# Fitting a nanobody to a patch of rings and charges

The site on this lipocalin-like domain-containing protein poses two chemical problems at once. Tyrosines and aliphatic side chains offer a nonpolar surface to cover, while beside them lie lysines and acidic residues that need polar partners if they lose their water. A binder has to suit both.

Target sequence: MNNKIRITIFVVVLFTFSVYNVNAQTVDKDDLIKKWYLDTYKIGVEKYPPSKKEKNDYILFKKDMTFISMSEGKKESGVWMLNTNGNYIMMTDDKREKVKAYIRTLTPEVLALCFDIKEIREVEICYKSNL

Starting nanobody (VHH): QVQLVESVGGLVQPGDSLRLSCAASGPIFAISTIAWFRQVPGKEREFVSHITFKGSTNYADSVEGRFTISRDSAKRTVYLQMNTLAPEDTAAYYCAAIPPGGGDEENARDMDSWGQGTLVTVSS

In silico complex, binder last:
């Protein structure tokens, strides 16, 4: 392989080593139990910062399996469950509406989710923790 | 990147209602704010209302309480319900789109994409 392919494979291997280890191994729910601040939207290779209204947006996953979501100044809450086989979080809000959030990346500092909602399914929503 | 098409406007009487729609296409619509602006000949485009993809709304003072913006993401359409129309609401109405972080969502100069515009006339 030439240096271009090796760099791409090395980046993919480093990225897929993180992503592949998440996909190939059980995601630990204790790594999710923190406050995740909205950082970036990704559509394909294009990245977009949060809007001014979203500067304080977050999801807090709690140990009691509840969550709090701040979205454009409006707080919502519900319950969450981790499906390790499907690598997704099932979130159920106060109105009993359910959504799957597929985990694309999980590190101590980064959580990237794709929500199984038709209109935004192709959008990767990236969060960061303060720790 | 977002293609926007407004519905046909109309000629109405004072006190009437009219609903405009803005059909959107393109992949960035999913995270874009859609706004309505209006323009009277000889004047700059004036902010009317916007709706974010998460559903937050804002209105110009002149239309608040009379106009309602809504979003049907499944149909990729944004609506402006205009109630209690008055002659001062006569204008060309434009829908516009701005992605997150694209600037001021109430400033026409920061909009990324524009529809063709549609005329609303309220007789006097």
């Amino acid at each position: 392989m030439n240096n271009k392919i090796r760099i791409t494979i090395f980046v993919v291997v480093l990225f897929t080593f993180s992503v592949y280890n998440v996909n190939a191994q059980t995601v630990d729910k204790d790594d999710l139990i923190k406050k995740w601040y909205l950082d970036t939207y990704k559509i394909g290779v294009e990245k977009y910062p949060p809007s001014k209204k979203e500067k304080n947006d977050y999801i807090l996953f709690k140990k009691d399996m509840t969550f709090i979501s701040m979205s454009e100044g409006k707080k919502e809450s519900g319950v969450w469950m981790l499906n390790t086989n499907g690598n997704y979080i099932m979130m159920t809000d106060d109105k009993r509406e359910k959504v799957k959030a597929y985990i694309r990346t999980l590190t101590p500092e980064v959580l990237a989710l794709c929500f199984d909602i038709k209109e935004i399914r192709e959008v990767e929503i990236c969060y960061k923790s303060n720790l | 990147q977002v293609q926007l098409v407004e519905s046909v406007g109309g000629l109405v009487q004072p006190g009437d209602s009219l609903r405009l729609s803005c059909a959107a296409s393109g992949p960035i619509f999913a995270i874009s704010t859609i706004a309505w602006f209006r323009q009277v000949p000889g004047k700059e485009r004036e902010f009317v209302s916007h709706i974010t993809f998460k559903g937050s709304t804002n209105y110009a003072d002149s239309v608040e309480g009379r106009f309602t913006i809504s979003r049907d993401s499944a149909k990729r359409t944004v609506y402006l319900q205009m109630n209690t129309l008055a002659p001062e609401d006569t204008a060309a109405y434009y829908c516009a789109a701005i992605p997150p972080g694209g600037g001021d969502e109430e400033n026409a100069r920061d909009m990324d994409s524009w529809g063709q515009g549609t005329l609303v006339t309220v007789s006097s």

Every structure and outcome here is computed, with nothing measured in a laboratory. Numbering is sequential along each chain and follows no antibody scheme.

At the start, Ile28 and Ile31 in the binder's CDR1 loop cover the nonpolar surface, joined by Phe53 of CDR2 and Pro99 and Pro100 of CDR3. CDR2 also addresses the charges, through His50, Thr52, Lys54 and Ser56. Each variant mutates the best binder so far, called the parent sequence, and is compared with it.

## 1. Positions 28, 52 and 56

What happens with leucine in place of Ile28, aspartate in place of Thr52 and glutamate in place of Ser56?

Prediction: The modelled interface deteriorates, and the parent sequence stays. Leu28 still rests on target Tyr48, but positions 52 and 56 lose their hydrogen bonds to target Glu72. Asp52 puts a negative charge beside that glutamate, which may outweigh the new salt bridge from Glu56 to target Lys74.

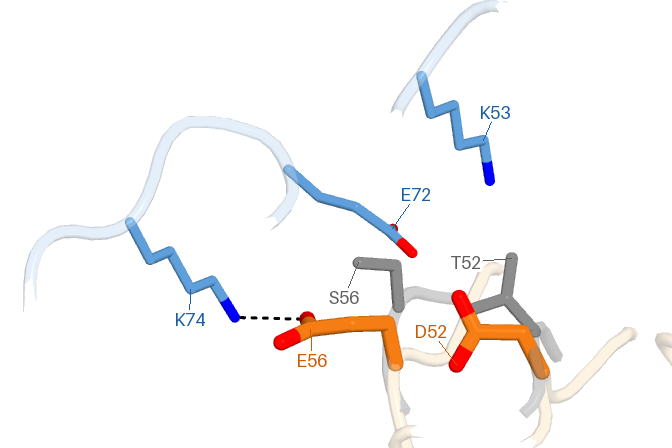
Binder Glu56 and Asp52 near target Glu72 and Lys74, with old side chains gray, new ones orange and target residues blue. Here and below, any dashes link polar atoms that lie close in one sampled model; the discussion ignores those that don't recur across predictions.

## 2. Positions 56, 100, 101 and 105

How does the binder fare with phenylalanine in place of Ser56, leucine in place of Pro100, histidine in place of Gly101 and glutamine in place of Glu105?

Prediction: Predicted affinity decreases sharply, and no reliable pose emerges. Phenylalanine cannot reproduce serine's hydrogen bond to target Glu72, and replacing the proline against target Tyr41 may loosen CDR3.

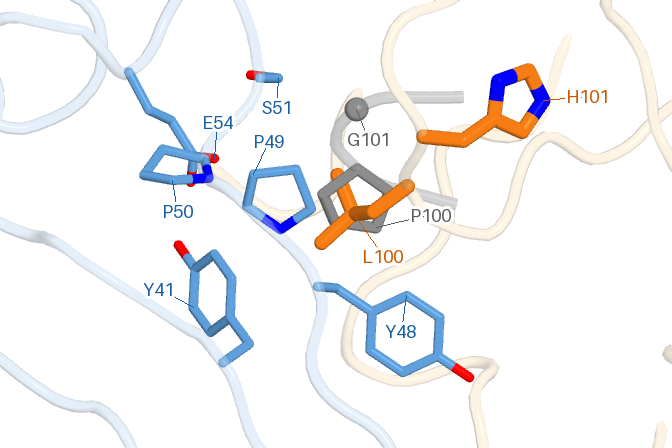
The Leu100 and His101 mutations, overlaid on the parent's pose, near target Tyr41, Tyr48 and Pro49.

## 3. Positions 52, 54 and 105

What follows from serine in place of Thr52, arginine in place of Lys54 and methionine in place of Glu105?

Prediction: The variant is predicted to be very damaging and cannot be placed with confidence. In the parent, Lys54 hydrogen-bonds to target Tyr41 and forms salt bridges with target Glu54 and Asp57. Arginine's broad, flat tip may fit these partners poorly, though that mutation is not isolated.

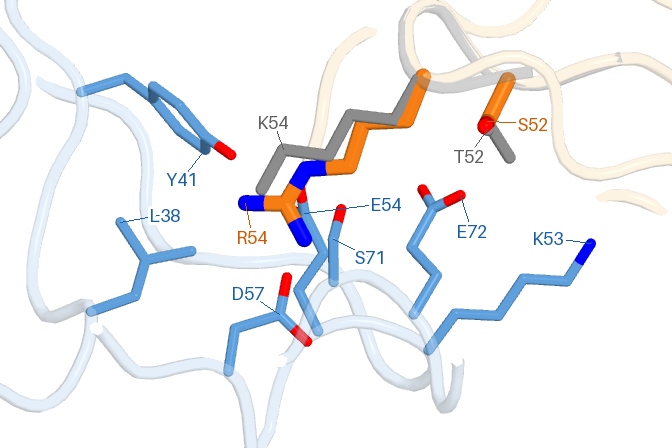
The Arg54 and Ser52 mutations, overlaid on the parent's pose, near target Tyr41, Glu54, Asp57 and Glu72.

## 4. Positions 28, 31, 56 and 105

What about tyrosine in place of Ile28, methionine in place of Ile31, threonine in place of Ser56 and aspartate in place of Glu105?

Prediction: The predicted effect is strongly negative, leaving the pose uncertain. Ile31 ordinarily nestles among target Tyr41, Ile43, Tyr48 and Val123, with Ile28 also against Tyr48. Reshaping this nonpolar cluster is one possible cause.

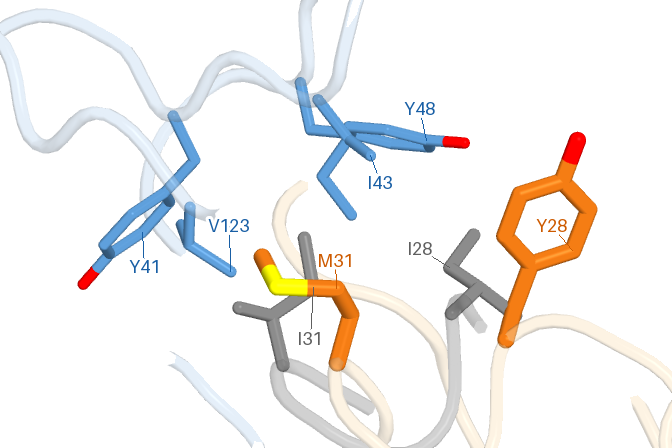
The Met31 and Tyr28 mutations with target Tyr41, Ile43, Tyr48 and Val123.

## 5. Positions 28, 54, 99 and 101

How does the interface respond to leucine in place of Ile28, arginine in place of Lys54, aspartate in place of Pro99 and proline in place of Gly101?

Prediction: The modelled interface deteriorates severely, with no dependable arrangement to inspect. The lysine serving two target acids is again replaced, and a charge arrives where Pro99 meets target Tyr48. Either could contribute.

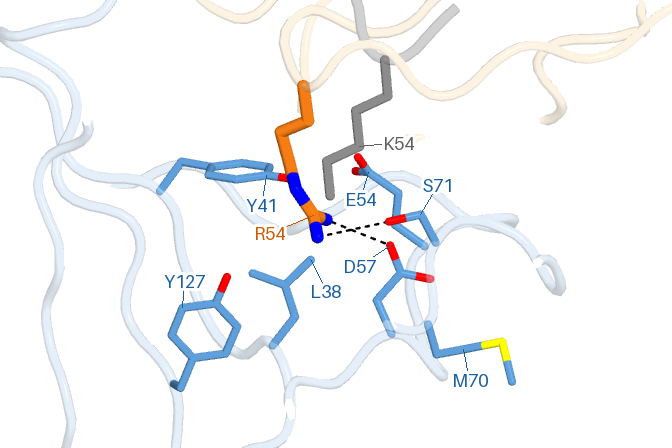
The Arg54 mutation with target Tyr41, Glu54 and Asp57.

## 6. Positions 52, 54, 100 and 101

What comes of lysine in place of Thr52, asparagine in place of Lys54, valine in place of Pro100 and leucine in place of Gly101?

Prediction: Predicted affinity decreases greatly, and the binder's placement is unresolved. Neutral asparagine cannot form the salt bridges to target Glu54 and Asp57. A lysine two positions earlier apparently does not compensate in this combination.

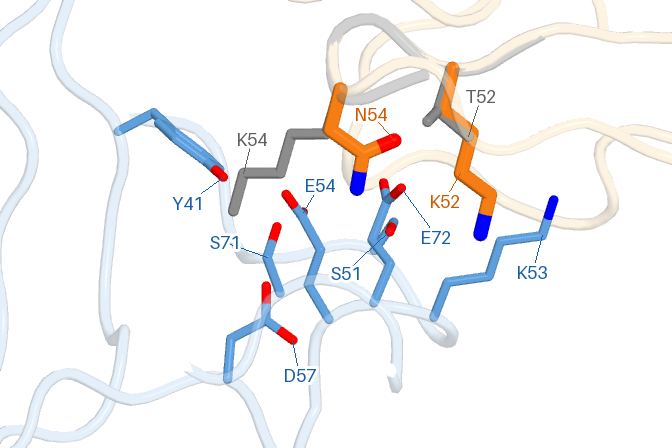
The Asn54 and Lys52 mutations, overlaid on the parent's pose, near target Glu54, Asp57 and Glu72.

## 7. Positions 52, 53, 58 and 101

What would you expect from isoleucine in place of both Thr52 and Gly101, with tyrosine in place of both Phe53 and Asn58?

Prediction: This set is predicted to be highly damaging and yields no trustworthy pose. Ile52 lacks the hydroxyl that bonds to target Glu72, while Tyr53 adds one to a ring lying against target Tyr41. Misplaced polarity is a plausible explanation, as is added bulk.

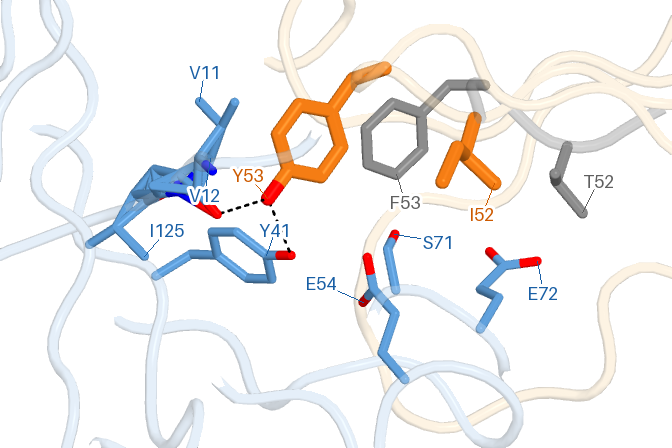
The Tyr53 and Ile52 mutations with target Tyr41, Glu54 and Glu72.

## 8. Positions 27, 50 and 52

What happens with lysine in place of Pro27, aspartate in place of His50 and tyrosine in place of Thr52?

Prediction: The modelled interface improves, and this variant becomes the parent sequence. Tyr52 trades threonine's hydrogen bond to target Glu72 for one to target Glu54, and lies against target Ser51, Glu54 and Glu72. A ring tipped with a hydroxyl may suit this polar surface by covering it while supplying a bonding partner.

Lys27 leans on target Ile43, which proline only grazes. Asp50 loses histidine's hydrogen bond to target Lys53, but Ser56 gains one, and Pro100 meets target Pro50. No single mutation can take the credit.

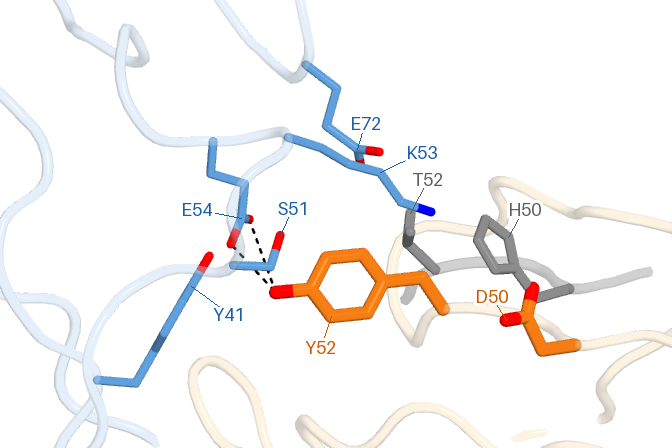
The Tyr52 and Asp50 mutations with target Ser51, Lys53, Glu54 and Glu72.

## 9. Position 50

What does histidine in place of Asp50, a return to the starting residue, do?

Prediction: Predicted affinity increases, so the parent sequence now carries His50 alongside Lys27 and Tyr52. Neither residue at position 50 touches the target consistently here, and the bond from Ser56 to target Lys53 disappears, so the contacts do not explain the gain. The previous advance evidently comes despite the aspartate.

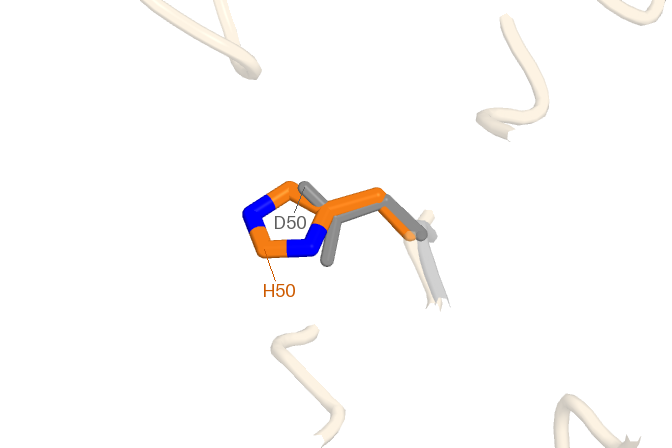
Histidine in place of binder Asp50, with no target residue near enough to draw.

## 10. Positions 30, 31, 52 and 100

How does the binder fare with serine in place of Ala30, threonine in place of Tyr52 and leucine in place of both Ile31 and Pro100?

Prediction: The predicted effect is strongly negative, and no pose is convincing. Ala30 and Pro100 only brush the target in this parent. Suspicion therefore falls on losing tyrosine's reach to target Glu54, or on reshaping the well-surrounded Ile31.

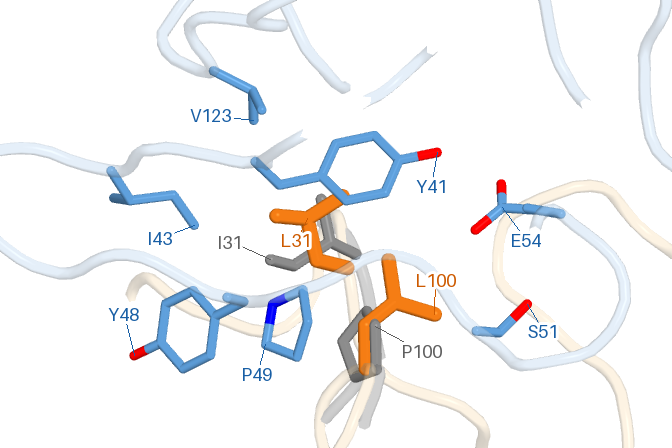
The Leu31 and Leu100 mutations, overlaid on the parent's pose, near target Tyr41, Ile43, Tyr48 and Val123.

## 11. Position 28

What does leucine in place of Ile28 do alone?

Prediction: It is predicted to be tolerated, with essentially no change, and the parent sequence stays. Both isomers rest on target Tyr48, suggesting that the branch point matters little here. Lys54 stops pressing against target Glu72 without evident cost.

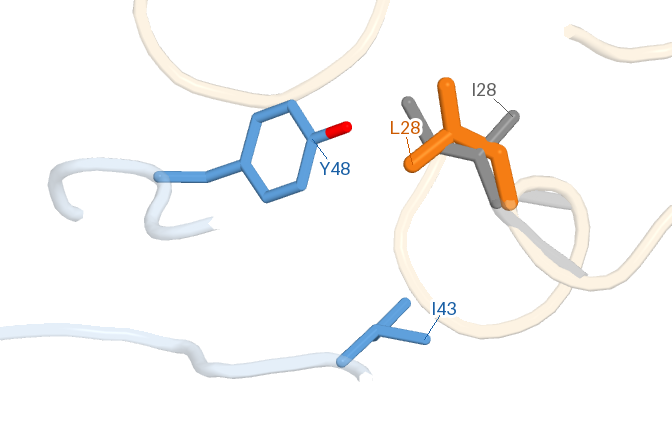
The Leu28 mutation with target Ile43 and Tyr48.

## 12. Positions 28, 58, 98 and 110

What if leucine in place of Ile28 comes with lysine in place of Asn58, proline in place of Ile98 and glutamate in place of Asp110?

Prediction: The combination is predicted to be advantageous, and all four mutations enter the parent sequence. Leu28 remains on target Tyr48, where Pro100 takes over from Pro99, and Lys54 again loses its contact with target Glu72.

Since Leu28 alone is neutral, the gain probably involves Lys58 in CDR2 or Pro98 and Glu110 in CDR3, although none holds a lasting target contact. Proline might help by restricting the loop's shape.

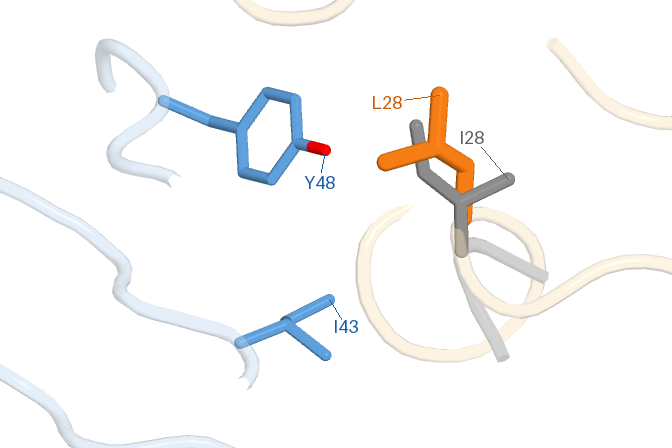
The Leu28 mutation in this variant, beside target Ile43 and Tyr48.

## 13. Positions 31, 52, 53 and 56

What follows from phenylalanine in place of Ile31, asparagine in place of Tyr52, leucine in place of Phe53 and glycine in place of Ser56?

Prediction: Predicted affinity decreases steeply, and the pose becomes unreliable. CDR2 gives up the hydroxyl bonded to target Glu72 and two rings, including the one against target Tyr41 and Ile120. Phe31 may also crowd its nonpolar neighbours.

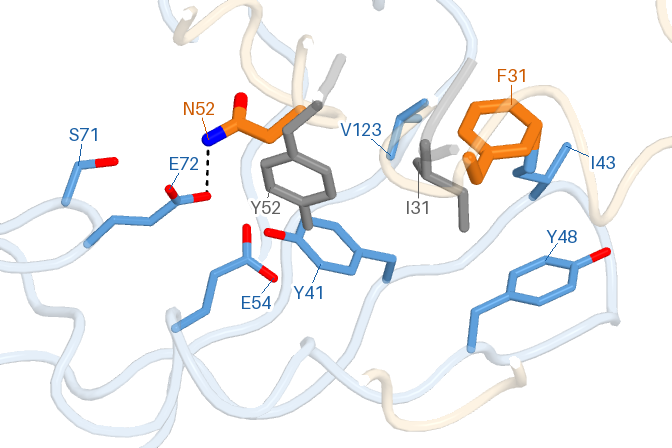
The Asn52 and Phe31 mutations with target Tyr41, Tyr48, Glu54 and Glu72.

## 14. Methionine at position 56

How does the interface respond to methionine in place of Ser56?

Prediction: The modelled interface deteriorates greatly. Methionine lies along target Ser71, Glu72 and Lys74 but forfeits serine's hydrogen bond to Glu72. Lys54 loses its bonds to target Tyr41 and Glu54, and Tyr52 leaves target Ser51, suggesting that the longer side chain displaces CDR2. New backbone hydrogen bonds, from Gly101 to target Pro49 and Gly102 to target Lys52, do not make up the difference.

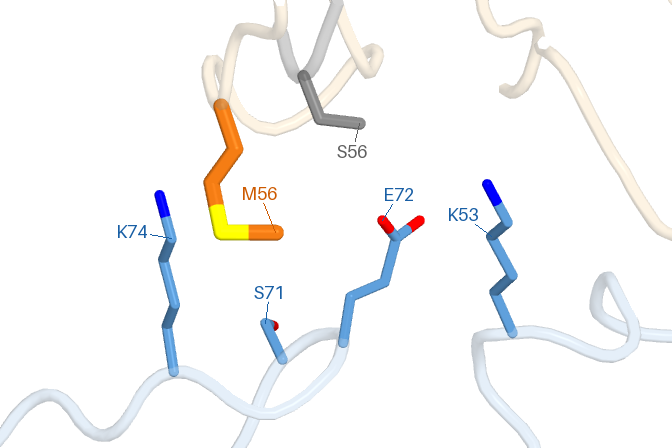
The Met56 mutation with target Ser71, Glu72 and Lys74.

## 15. Asparagine at position 56

What about a polar residue, asparagine, in place of Ser56?

Prediction: This too is predicted to be very damaging. Asn56 merely skims target Ser71, Glu72 and Lys74, with no hydrogen bond, and Tyr52 loses contact with target Lys53. Polarity alone seems insufficient: serine probably holds its donor at just the distance that target Glu72 needs.

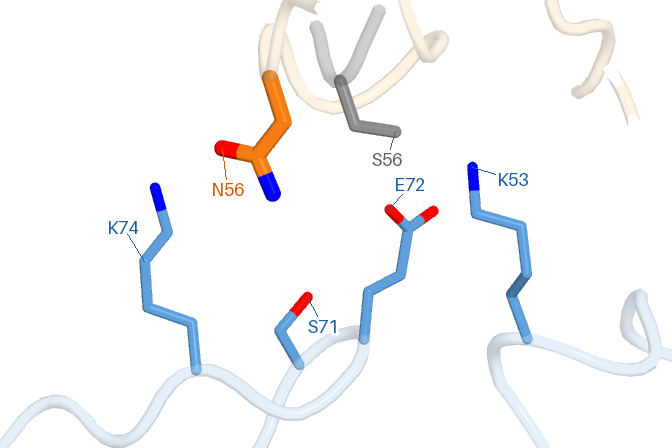
The Asn56 mutation with target Lys53, Ser71, Glu72 and Lys74.

## 16. Positions 31, 54 and 100

What comes of arginine in place of Lys54, with leucine in place of both Ile31 and Pro100?

Prediction: The predicted effect is strongly negative. Both leucines keep their predecessors' partners. Arg54 still bonds to target Tyr41 and Glu54, and now rests against that tyrosine, but lacks the salt bridge to target Asp57. That loss is the visible suspect, though the leucines may also fit less snugly.

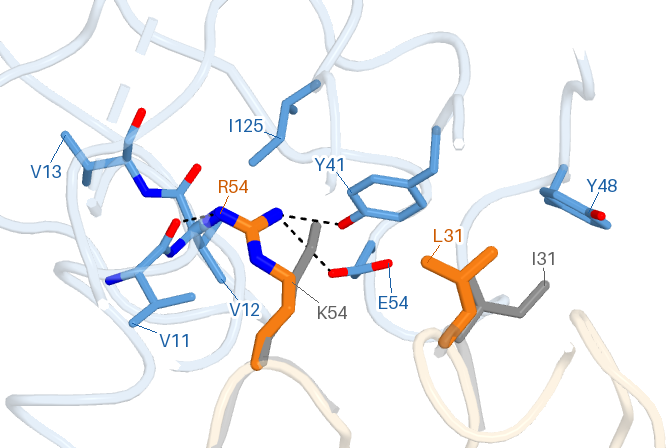
The Arg54 and Leu31 mutations near target Tyr41, Tyr48 and Glu54, with the parent overlaid on the variant's pose.

## 17. Positions 31, 52, 56 and 100

What would you expect from valine in place of Ile31, phenylalanine in place of Tyr52, glycine in place of Ser56 and methionine in place of Pro100?

Prediction: Predicted affinity decreases sharply. Two hydroxyls vanish along with their hydrogen bonds to target Glu54 and Glu72, and Lys54 loses its salt bridge to target Asp57. Val31 keeps the same neighbours, Met100 also reaches target Pro49, and packing grows elsewhere. Extra packing appears a poor substitute for those polar bonds.

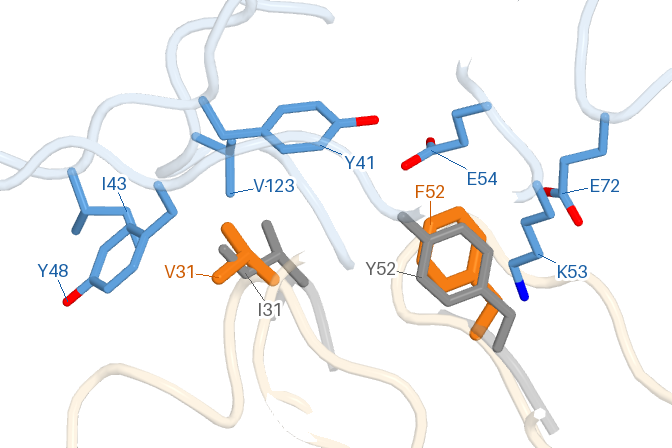
The Phe52 and Val31 mutations with target Tyr41, Tyr48, Glu54 and Glu72.

## 18. Position 100

What does histidine in place of Pro100 do?

Prediction: The modelled interface deteriorates, and the parent sequence stays. Histidine hydrogen-bonds to the backbone of target Pro49 but abandons proline's contact with target Tyr48. That ring-to-ring packing, or proline's rigidity, may be worth more than the new bond.

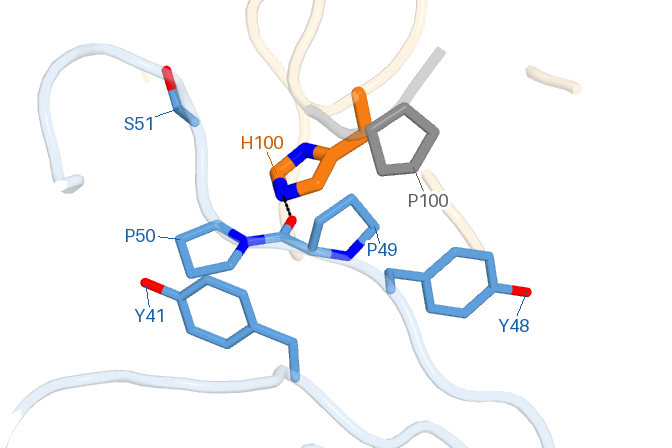
The His100 mutation with target Tyr48 and Pro49.

## What the predictions favor

The best design overall is variant 12, whose confidently modelled interface is far better than that of the start. It differs from the starting binder by Lys27, Leu28, Tyr52, Lys58, Pro98 and Glu110.

Final sequence: QVQLVESVGGLVQPGDSLRLSCAASGKLFAISTIAWFRQVPGKEREFVSHIYFKGSTKYADSVEGRFTISRDSAKRTVYLQMNTLAPEDTAAYYCAAPPPGGGDEENAREMDSWGQGTLVTVSS

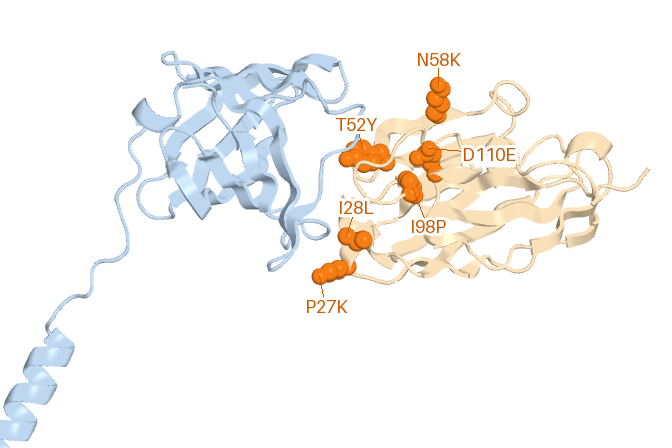
The whole final complex, with the target pale blue, the binder pale orange and side chains that differ from the start as orange spheres.

Against the target's acids, the predictions favor precisely placed donors in CDR2. Tyr52 supplies a broad ring and a hydroxyl for target Glu54. Lys54 links target Tyr41, Glu54 and Asp57, and the small Ser56 bonds to target Glu72, the preference best supported by single mutations. From CDR3, Glu105 adds a salt bridge to target Lys53.

On the nonpolar surface, they favor Ile31 among target Tyr41, Ile43, Tyr48 and Val123, and Phe53 against target Tyr41 and Ile120, though neither is varied alone. Target Tyr48 is well served by Pro100 and either leucine or isoleucine at binder position 28. Residues without lasting contacts can matter too, as the preference for histidine over aspartate at binder position 50 shows.

The predictions argue against enlarging Ser56, putting acids beside target Glu72, or trading CDR2 hydroxyls for extra packing. Even conservative mutations deserve caution at Ile31 and Lys54: every variant that replaces either, always alongside other mutations, has much lower predicted affinity.